# Binding the lysine hairpin of a Rhodococcus biotin carrier protein

A lysine flanked by a methionine and a leucine, at the tip of a hairpin, is the landmark of this site. It belongs to the target, the biotin carboxyl carrier protein of Rhodococcus acetyl-CoA carboxylase. The starting binder was a helical miniprotein of 92 residues. All structures and binding outcomes described here were predicted by computer, and none was measured at the bench.

Target sequence: MAASIAAAPAPAAPPAVDTTGCIEVRAQTVGAFWVAPGPGEPPFVQVGQTVEAGQQIAIVEVMKLMNPVVTPQGGEIVQICATNADLVEFDQPLFLIRPTDG

Starting binder: SNEKKLERLKELFLKFLDDASEEIKEEVIALVEKYVKSKRVINIFLFNLENATPEVLETSFEYSKKEDGVKSLEELKLSVVKDMIAFAKANQ

Predicted starting complex, target first:
Amino acid sequence: MAASIAAAPAPAAPPAVDTTGCIEVRAQTVGAFWVAPGPGEPPFVQVGQTVEAGQQIAIVEVMKLMNPVVTPQGGEIVQICATNADLVEFDQPLFLIRPTDG
Amino acid sequence: SNEKKLERLKELFLKFLDDASEEIKEEVIALVEKYVKSKRVINIFLFNLENATPEVLETSFEYSKKEDGVKSLEELKLSVVKDMIAFAKANQ
């Protein structure tokens, strides 16, 4: 019964997030959004994780090119705004980051 | 003609993936601008050309080797160019 207790589905609605002082990392190309470097690999980052400027945090894949998404600033991942394996559009928000110095 | 532009684009994309010189990049962009009218699509090409570094190509090859059975970096480059041409045609 342990697995079925852990599997109780919760609504996917995230809690309200204070976005004051946050920056958005936006898609610079259309493509498939990947949160991990490969199938079965652990994610690049998770919500709540501290990241450094220039750190790769995702991939956007188009035309067989695995384009790295990097954060421009160090800070905390507040939200992952896109869903793994989904198509993202140019200029679509991908991450919300609370900068370390802000 | 559009067919001649597509053949030239294919040639230039391949040359750029082999040698990412600014000269070749500028030729590619100029021809894409003549073939595709959407500024959004042109910016997508510009971004992807800028980021088709040897590191990105190697990562892309390793993924394609596992997922698509691609057997060499040259085969990956041909596949990338095929997809670039298909993308340009879809957004003409």

The target's K64 lay between M63 and L65, with M66, N67 and P68 on the strand beyond. The binder's helix 5 covered the hairpin tip, and helix 4 ran beside that strand. Helix 3 reached across the target's Q28, T29 and V30 toward a loop bearing E89, F90 and D91. Each trial was made from, and compared with, the best design up to that point, called the parent.

## The hairpin and the neighboring loops

In trial 1, S60D/V80S loosened the predicted grip on the target drastically. The binder's S60 had hydrogen-bonded to the backbone of the target's K64 and M66, while V80 had rested against K64 and L65. The variant had no reliable bound structure. Aspartate cannot donate a hydrogen bond as serine does, and serine offers less nonpolar surface than valine, so either change could have been responsible. Both were dropped.

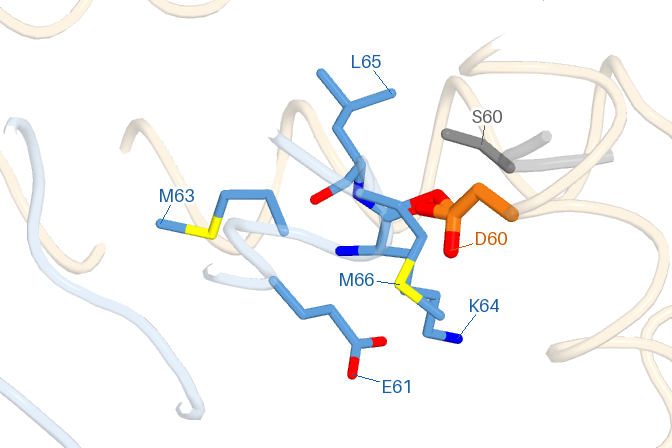
S60D beside the target's E61 and M63 to M66, with the old side chain gray, the new one orange and target residues blue. Dashes in these pictures mark polar contacts in a single prediction; some don't hold up in repeat predictions, and the text doesn't count them.

Trial 2 tested I44Y, and predicted binding deteriorated sharply. The binder's I44 had fitted against the target's T29 and V30, but with tyrosine there the model could not place the binder with confidence. The ring was probably too large for a spot that suited a compact, branched side chain. Isoleucine stayed.

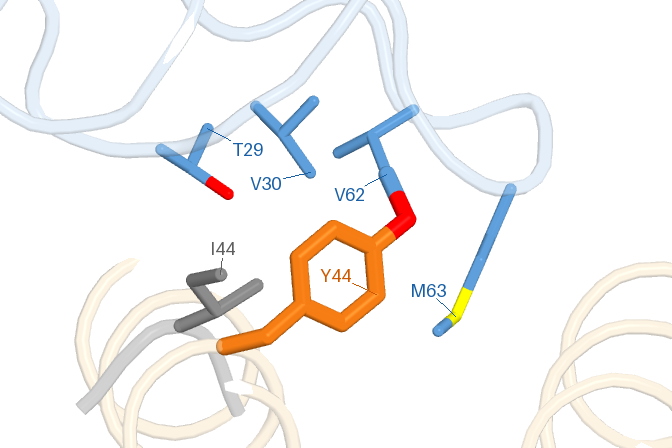
I44Y with the target's T29, V30, V62 and M63.

As for N43R, in trial 3, the binder ended up with better predicted binding. Its N43 had made no lasting contact, whereas the longer arginine lay against the target's F90, and the binder's nearby R40 formed a salt bridge with E89. Elsewhere, the binder's N48 gave up its hydrogen bond to T29 and shifted from M63 to V62, S60 met L65, and V56 left P68. The extra reach toward the F90 loop plausibly outweighed the losses. This variant became the parent.

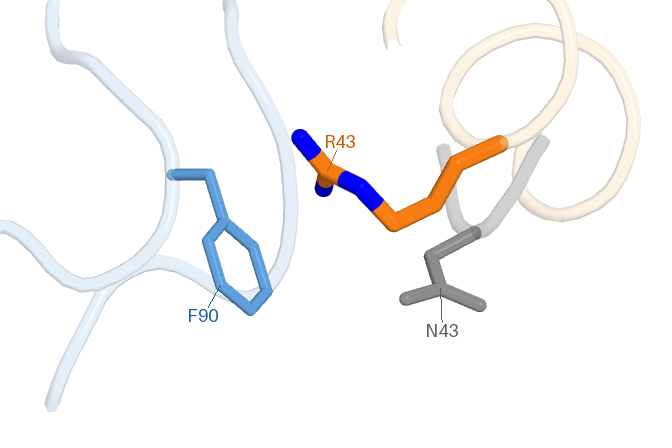
N43R and the target's F90.

With N48V/V56L/L76F, trial 4, the binder was expected to bind more avidly. V48 touched the target's M63 as well as V62, putting a nonpolar side chain against nonpolar neighbors. L56 settled onto L65, M66 and N67, which valine had only grazed, and F76 covered K64 and L65, where leucine had scarcely reached the lysine. The binder's R43 also gained a salt bridge to D91 and I44 reached F90, although helix 5 lost some other packing on the hairpin. Fuller hydrophobic coverage was the likely benefit, but no single change could be credited. All three were carried forward.

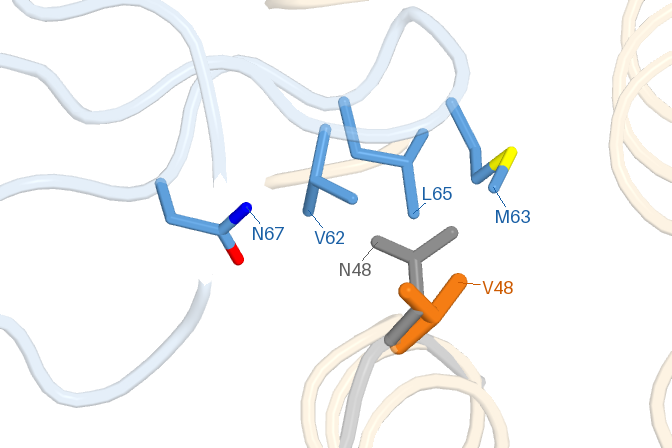
N48V among the target's V62, M63, L65 and N67.

Per the model, F47R/S79Q in trial 5 lowered affinity greatly. The binder's F47 had spread across the target's Q28, T29 and N67. Arginine lay against F90 instead, while R43 and I44 lost their hold on that loop. Q79 still touched K64 but lacked the hydrogen bond that serine had been making. Helix 3 seemed to have lost its seating, though the two changes were not separated, and the parent was retained.

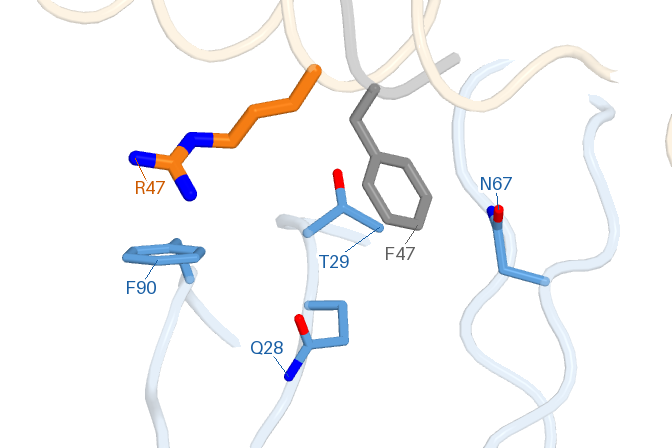
F47R with the target's Q28, T29, N67 and F90.

## The charged contacts at K64 and D91

The modelled grip of the R43L/D68E/D83F variant, trial 6, loosened. Leucine kept neither of R43's contacts with the target's F90 and D91. F83 lay on M63 and K64, but could not replace the salt bridge from D83 to the lysine. The binder's E68 formed its own bridge to K64, and its K66 paired with the target's E41. These new pairs apparently did not make up for the losses, which included packing by the binder's I44, F47 and L56. None of the changes was kept.

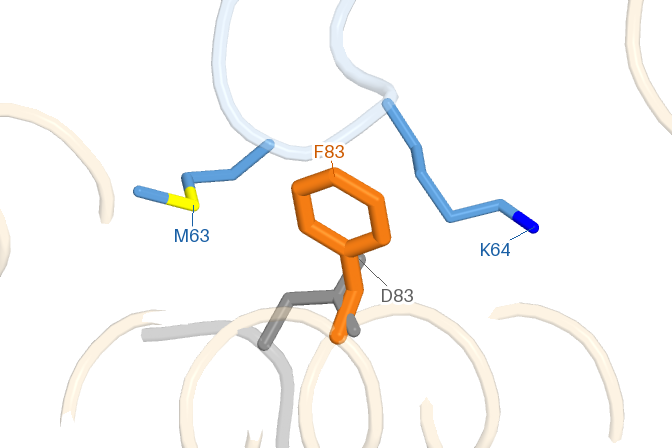
D83F against the target's M63 and K64.

Trial 7 combined R43L/F76N, and computed binding fell far below the parent's. No dependable complex emerged. The changes removed both the arginine that met the target's F90 and D91 and the ring that covered K64 and L65. Small, polar asparagine was probably a poor cover for those side chains, but its effect could not be told apart from the leucine's. The pair was discarded.

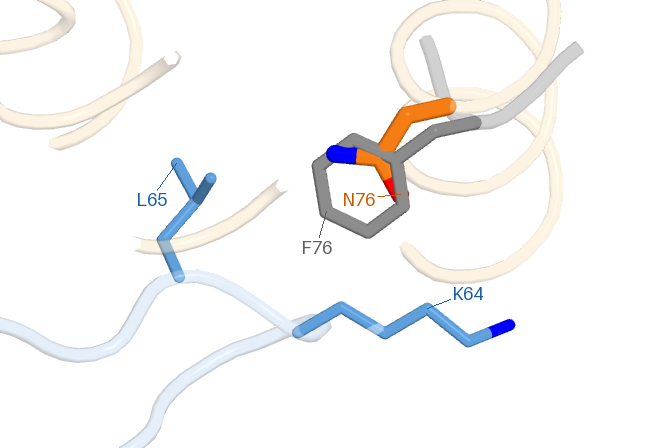
F76N beside the target's K64 and L65.

As for R43M alone, in trial 8, the binder was predicted to bind about as well as before. This was despite methionine holding neither the target's F90 nor D91, and I44 also leaving F90. Other contacts appeared, including the binder's F45 on M63 and its E67 on the target's P39, and these may have compensated. The salt bridge to D91 thus seemed dispensable in this parent, even though arginine had earlier improved on asparagine. With nothing gained, R43 remained.

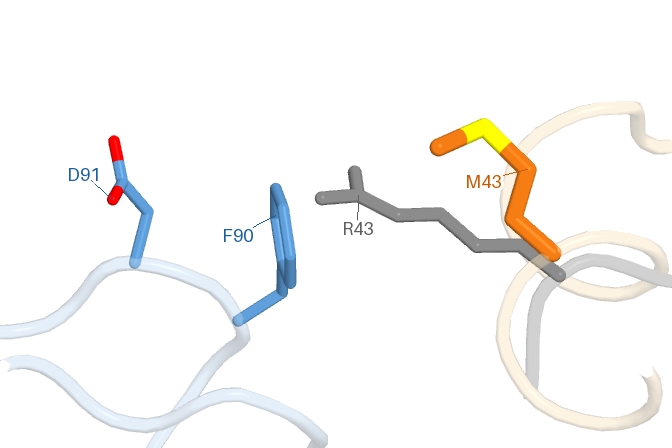
R43M with the target's F90 and D91.

With F76W, trial 9, the modelled binder bound less avidly. Tryptophan covered the target's K64 and L65 just as phenylalanine had, and V80 gained a contact with K64. However, the binder's S79 lost its hydrogen bond to that lysine, and across the interface the R43 bridge to D91 and the I44 contact with F90 disappeared. The larger ring may have nudged the whole binder out of position. Phenylalanine was kept.

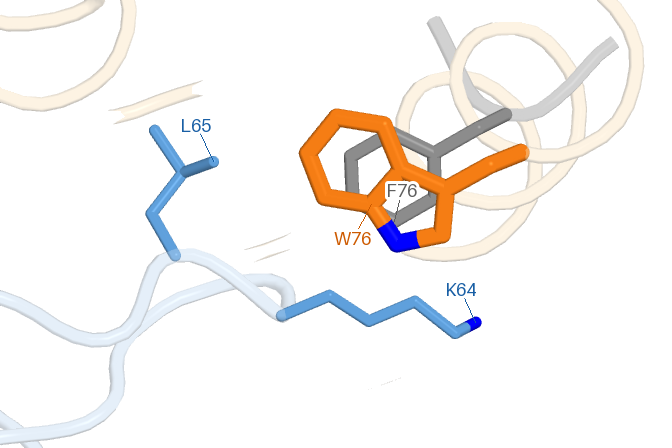
F76W over the target's K64 and L65.

In trial 10, the model gave R43M/F45Y/D83A much lower affinity. Methionine again made no lasting contact. Y45 leaned more fully on the target's M63 than phenylalanine had, while A83 only brushed M63 and could not pair with K64. The binder's V48 also came off M63. Since R43M alone had been neutral, suspicion fell on the lost aspartate, the added hydroxyl of tyrosine, or the combination. The parent was unchanged.

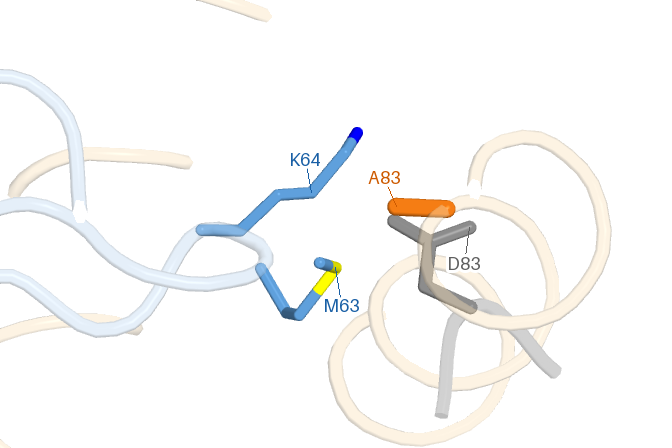
D83A near the target's M63 and K64.

## Helix 3 across T29 and F90

The predicted grip of the F47Q variant, trial 11, weakened. Glutamine only skimmed the target's T29, where the binder's phenylalanine had spanned Q28, T29 and N67. As in trial 5, R43 and I44 let go of the F90 loop, and added packing around M63 and K64 did not rescue the design. This single change suggested that the broad, flat ring helped seat helix 3, even though the target residues beneath it were polar. F47 stayed.

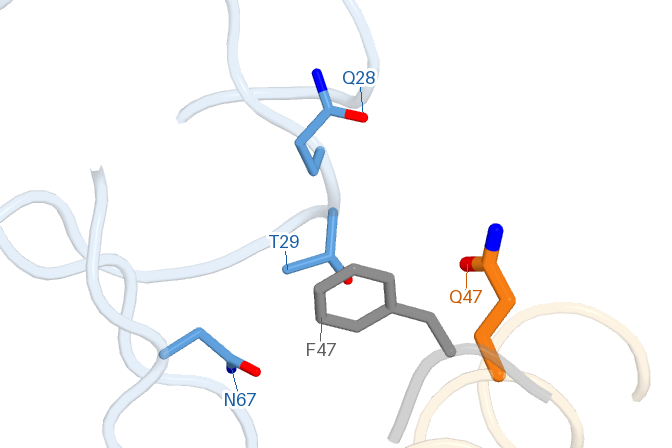
F47Q with the target's Q28, T29 and N67.

Trial 12 made R43A/M84I, and modelled binding deteriorated steeply. Alanine was too short to reach the target's F90 or D91, and the binder's I44 and F47 lost contact with F90 and N67, respectively. I84 still touched M63, although a branched isoleucine may fit there less easily than flexible methionine. R43M had shed the same arginine contacts without penalty, so their loss alone did not explain the result. Neither change was adopted.

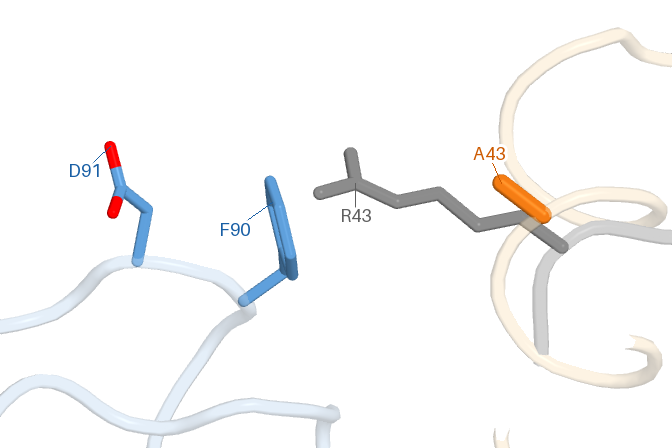
R43A with the target's F90 and D91.

## Helices 4 and 5 and the rim of the site

As for Y63R/S79E, in trial 13, the binder came out with stronger predicted binding. Its Y63 no longer had a stable contact in the parent, whereas arginine lay along the target's M66. E79 traded serine's hydrogen bond for packing against K64. A negative charge near that lysine may have helped, though no salt bridge appeared. The binder's E67 also met the target's P39, F45 met M63, and V80 reached L65 as L56 left it. The two changes shared the credit and together formed the new parent.

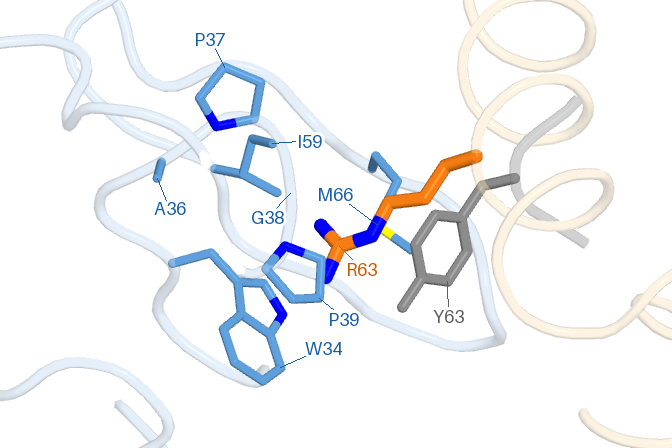
Y63R with the target's M66, I59, W34 and the A36 to P39 loop.

With E50D/T59K, trial 14, the binder was expected to bind far less avidly. Neither binder position touched the target consistently, before or after. Even so, R43 lost its bridge to the target's D91, I44 left F90 and F47 left N67. The effect appeared to be indirect, and the contacts did not reveal its cause. Both changes were set aside.

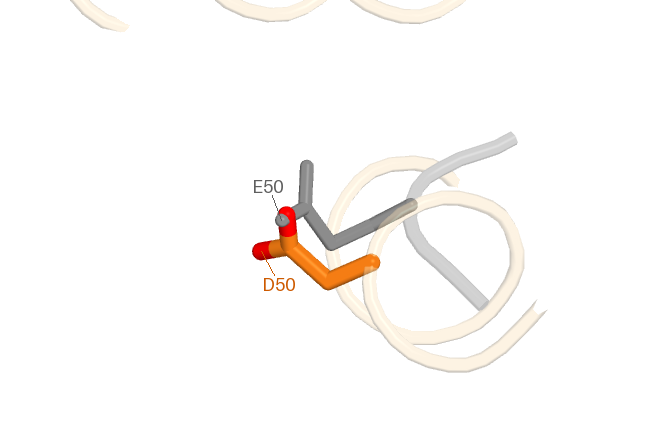
E50D, with no target residue close enough to be drawn.

According to the model, A52H/R63Q/F76V in trial 15 cut affinity severely. The binder's A52 had grazed the target's L65, and histidine made no lasting contact. Q63 preserved the packing on M66, but V76 reached neither K64 nor L65, and V48 slipped off M63. Uncovering the hairpin was the most visible loss and a plausible cause, although the other two changes may have contributed. The parent stood.

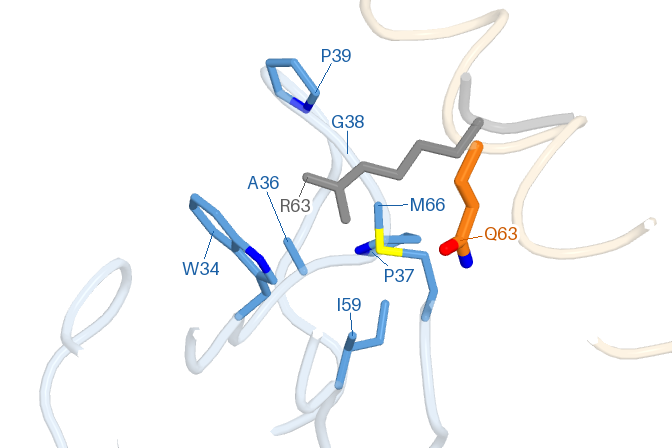
R63Q with the target's M66, I59, W34 and the A36 to P39 loop.

The computed grip of the K39P/L78Q variant, trial 16, neither tightened nor loosened. These binder positions, in helices 3 and 5, stayed clear of the target, and no contacts changed elsewhere. Proline can disrupt a helix, but it seemed to be tolerated here, probably because it lay near the start of helix 3. The changes were not carried forward.

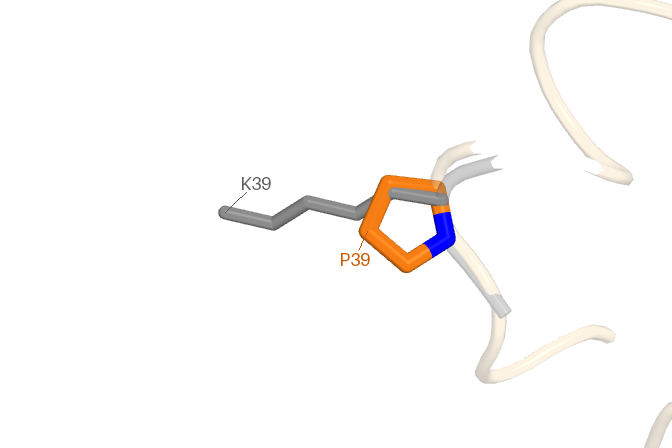
K39P, with no target residue near enough to be shown.

Trial 17 introduced E50D/P54E/K71E, and predicted binding held steady. None of these binder positions engaged the target with either side chain, and the interface was undisturbed. Because E50D was tolerated in this company, T59K became the likelier source of the loss in trial 14, though it was never tested alone. The parent was again retained.

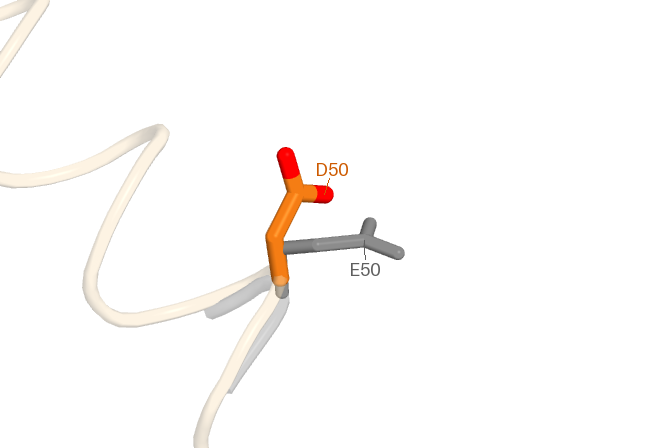
E50D, with no target residue within drawing range.

As for E67M/V80E/D83E, in trial 18, the binder ended up with much poorer predicted binding. Its M67 lost the contact that glutamate had made with the target's P39. E80 touched M63 and L65, placing a charge against nonpolar side chains. E83 kept its contact with M63 but no longer packed on or paired with K64, despite having the same charge as aspartate. The binder's D68 bridged to the lysine instead, while E79 came away from it. As in trial 6, a bridge from position 68 was not enough, and the changes were rejected.

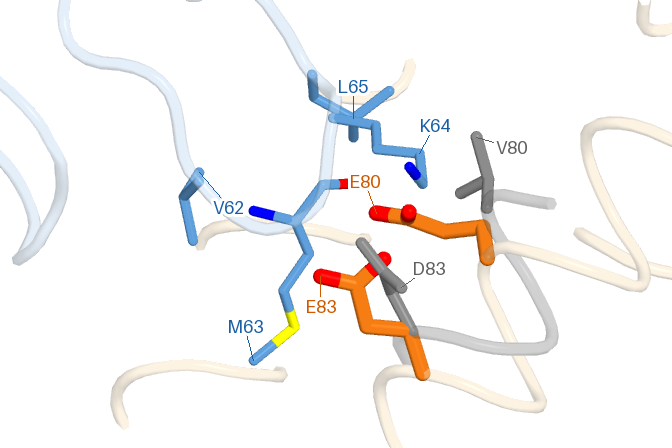
V80E and D83E around the target's V62, M63, K64 and L65.

## The complete interface

The best design overall was the one from trial 13, carrying N43R/N48V/V56L/Y63R/L76F/S79E. It was predicted to bind far better than the starting binder, and its interface was modelled with confidence.

Final binder: SNEKKLERLKELFLKFLDDASEEIKEEVIALVEKYVKSKRVIRIFLFVLENATPELLETSFERSKKEDGVKSLEEFKLEVVKDMIAFAKANQ

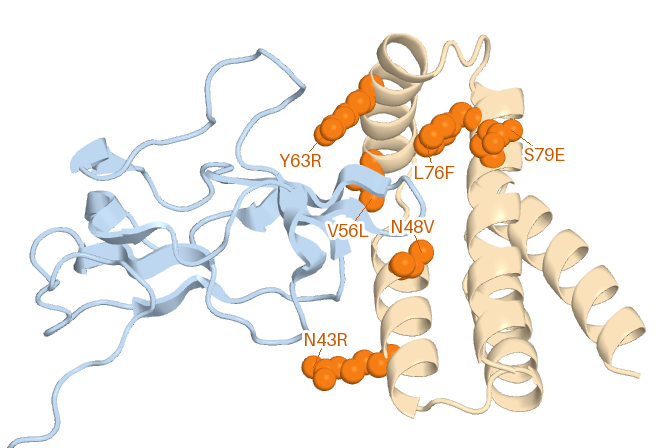
The whole final complex, with the target pale blue, the binder pale orange and side chains that differ from the start as orange spheres.

The predictions favored a close, largely nonpolar wrap around the target's hairpin. The binder's F45, V48, M84 and F87 surrounded M63, while F76 and V80 covered L65. The target's K64 had F76 and E79 against its side chain and D83 paired with its charge. Along the adjoining strand, the preferred design used leucine at binder position 56, a small hydrogen-bonding serine at 60 and a long arginine at 63, with E67 on the target's P39. On helix 3, the predictions favored a compact hydrophobe at 44 and an aromatic ring at 47. Arginine at 43 joined R40 in facing the acidic F90 loop, although methionine served about as well at 43.

The clearest things to avoid, each predicted from a single change, were tyrosine at binder position 44, glutamine at 47 and tryptophan at 76. Evidence from combined changes also argued, less firmly, against small side chains at 76, polar ones at 80, aspartate at 60, lysine at 59 and any replacement of D83 that gave up its salt bridge to the target's K64.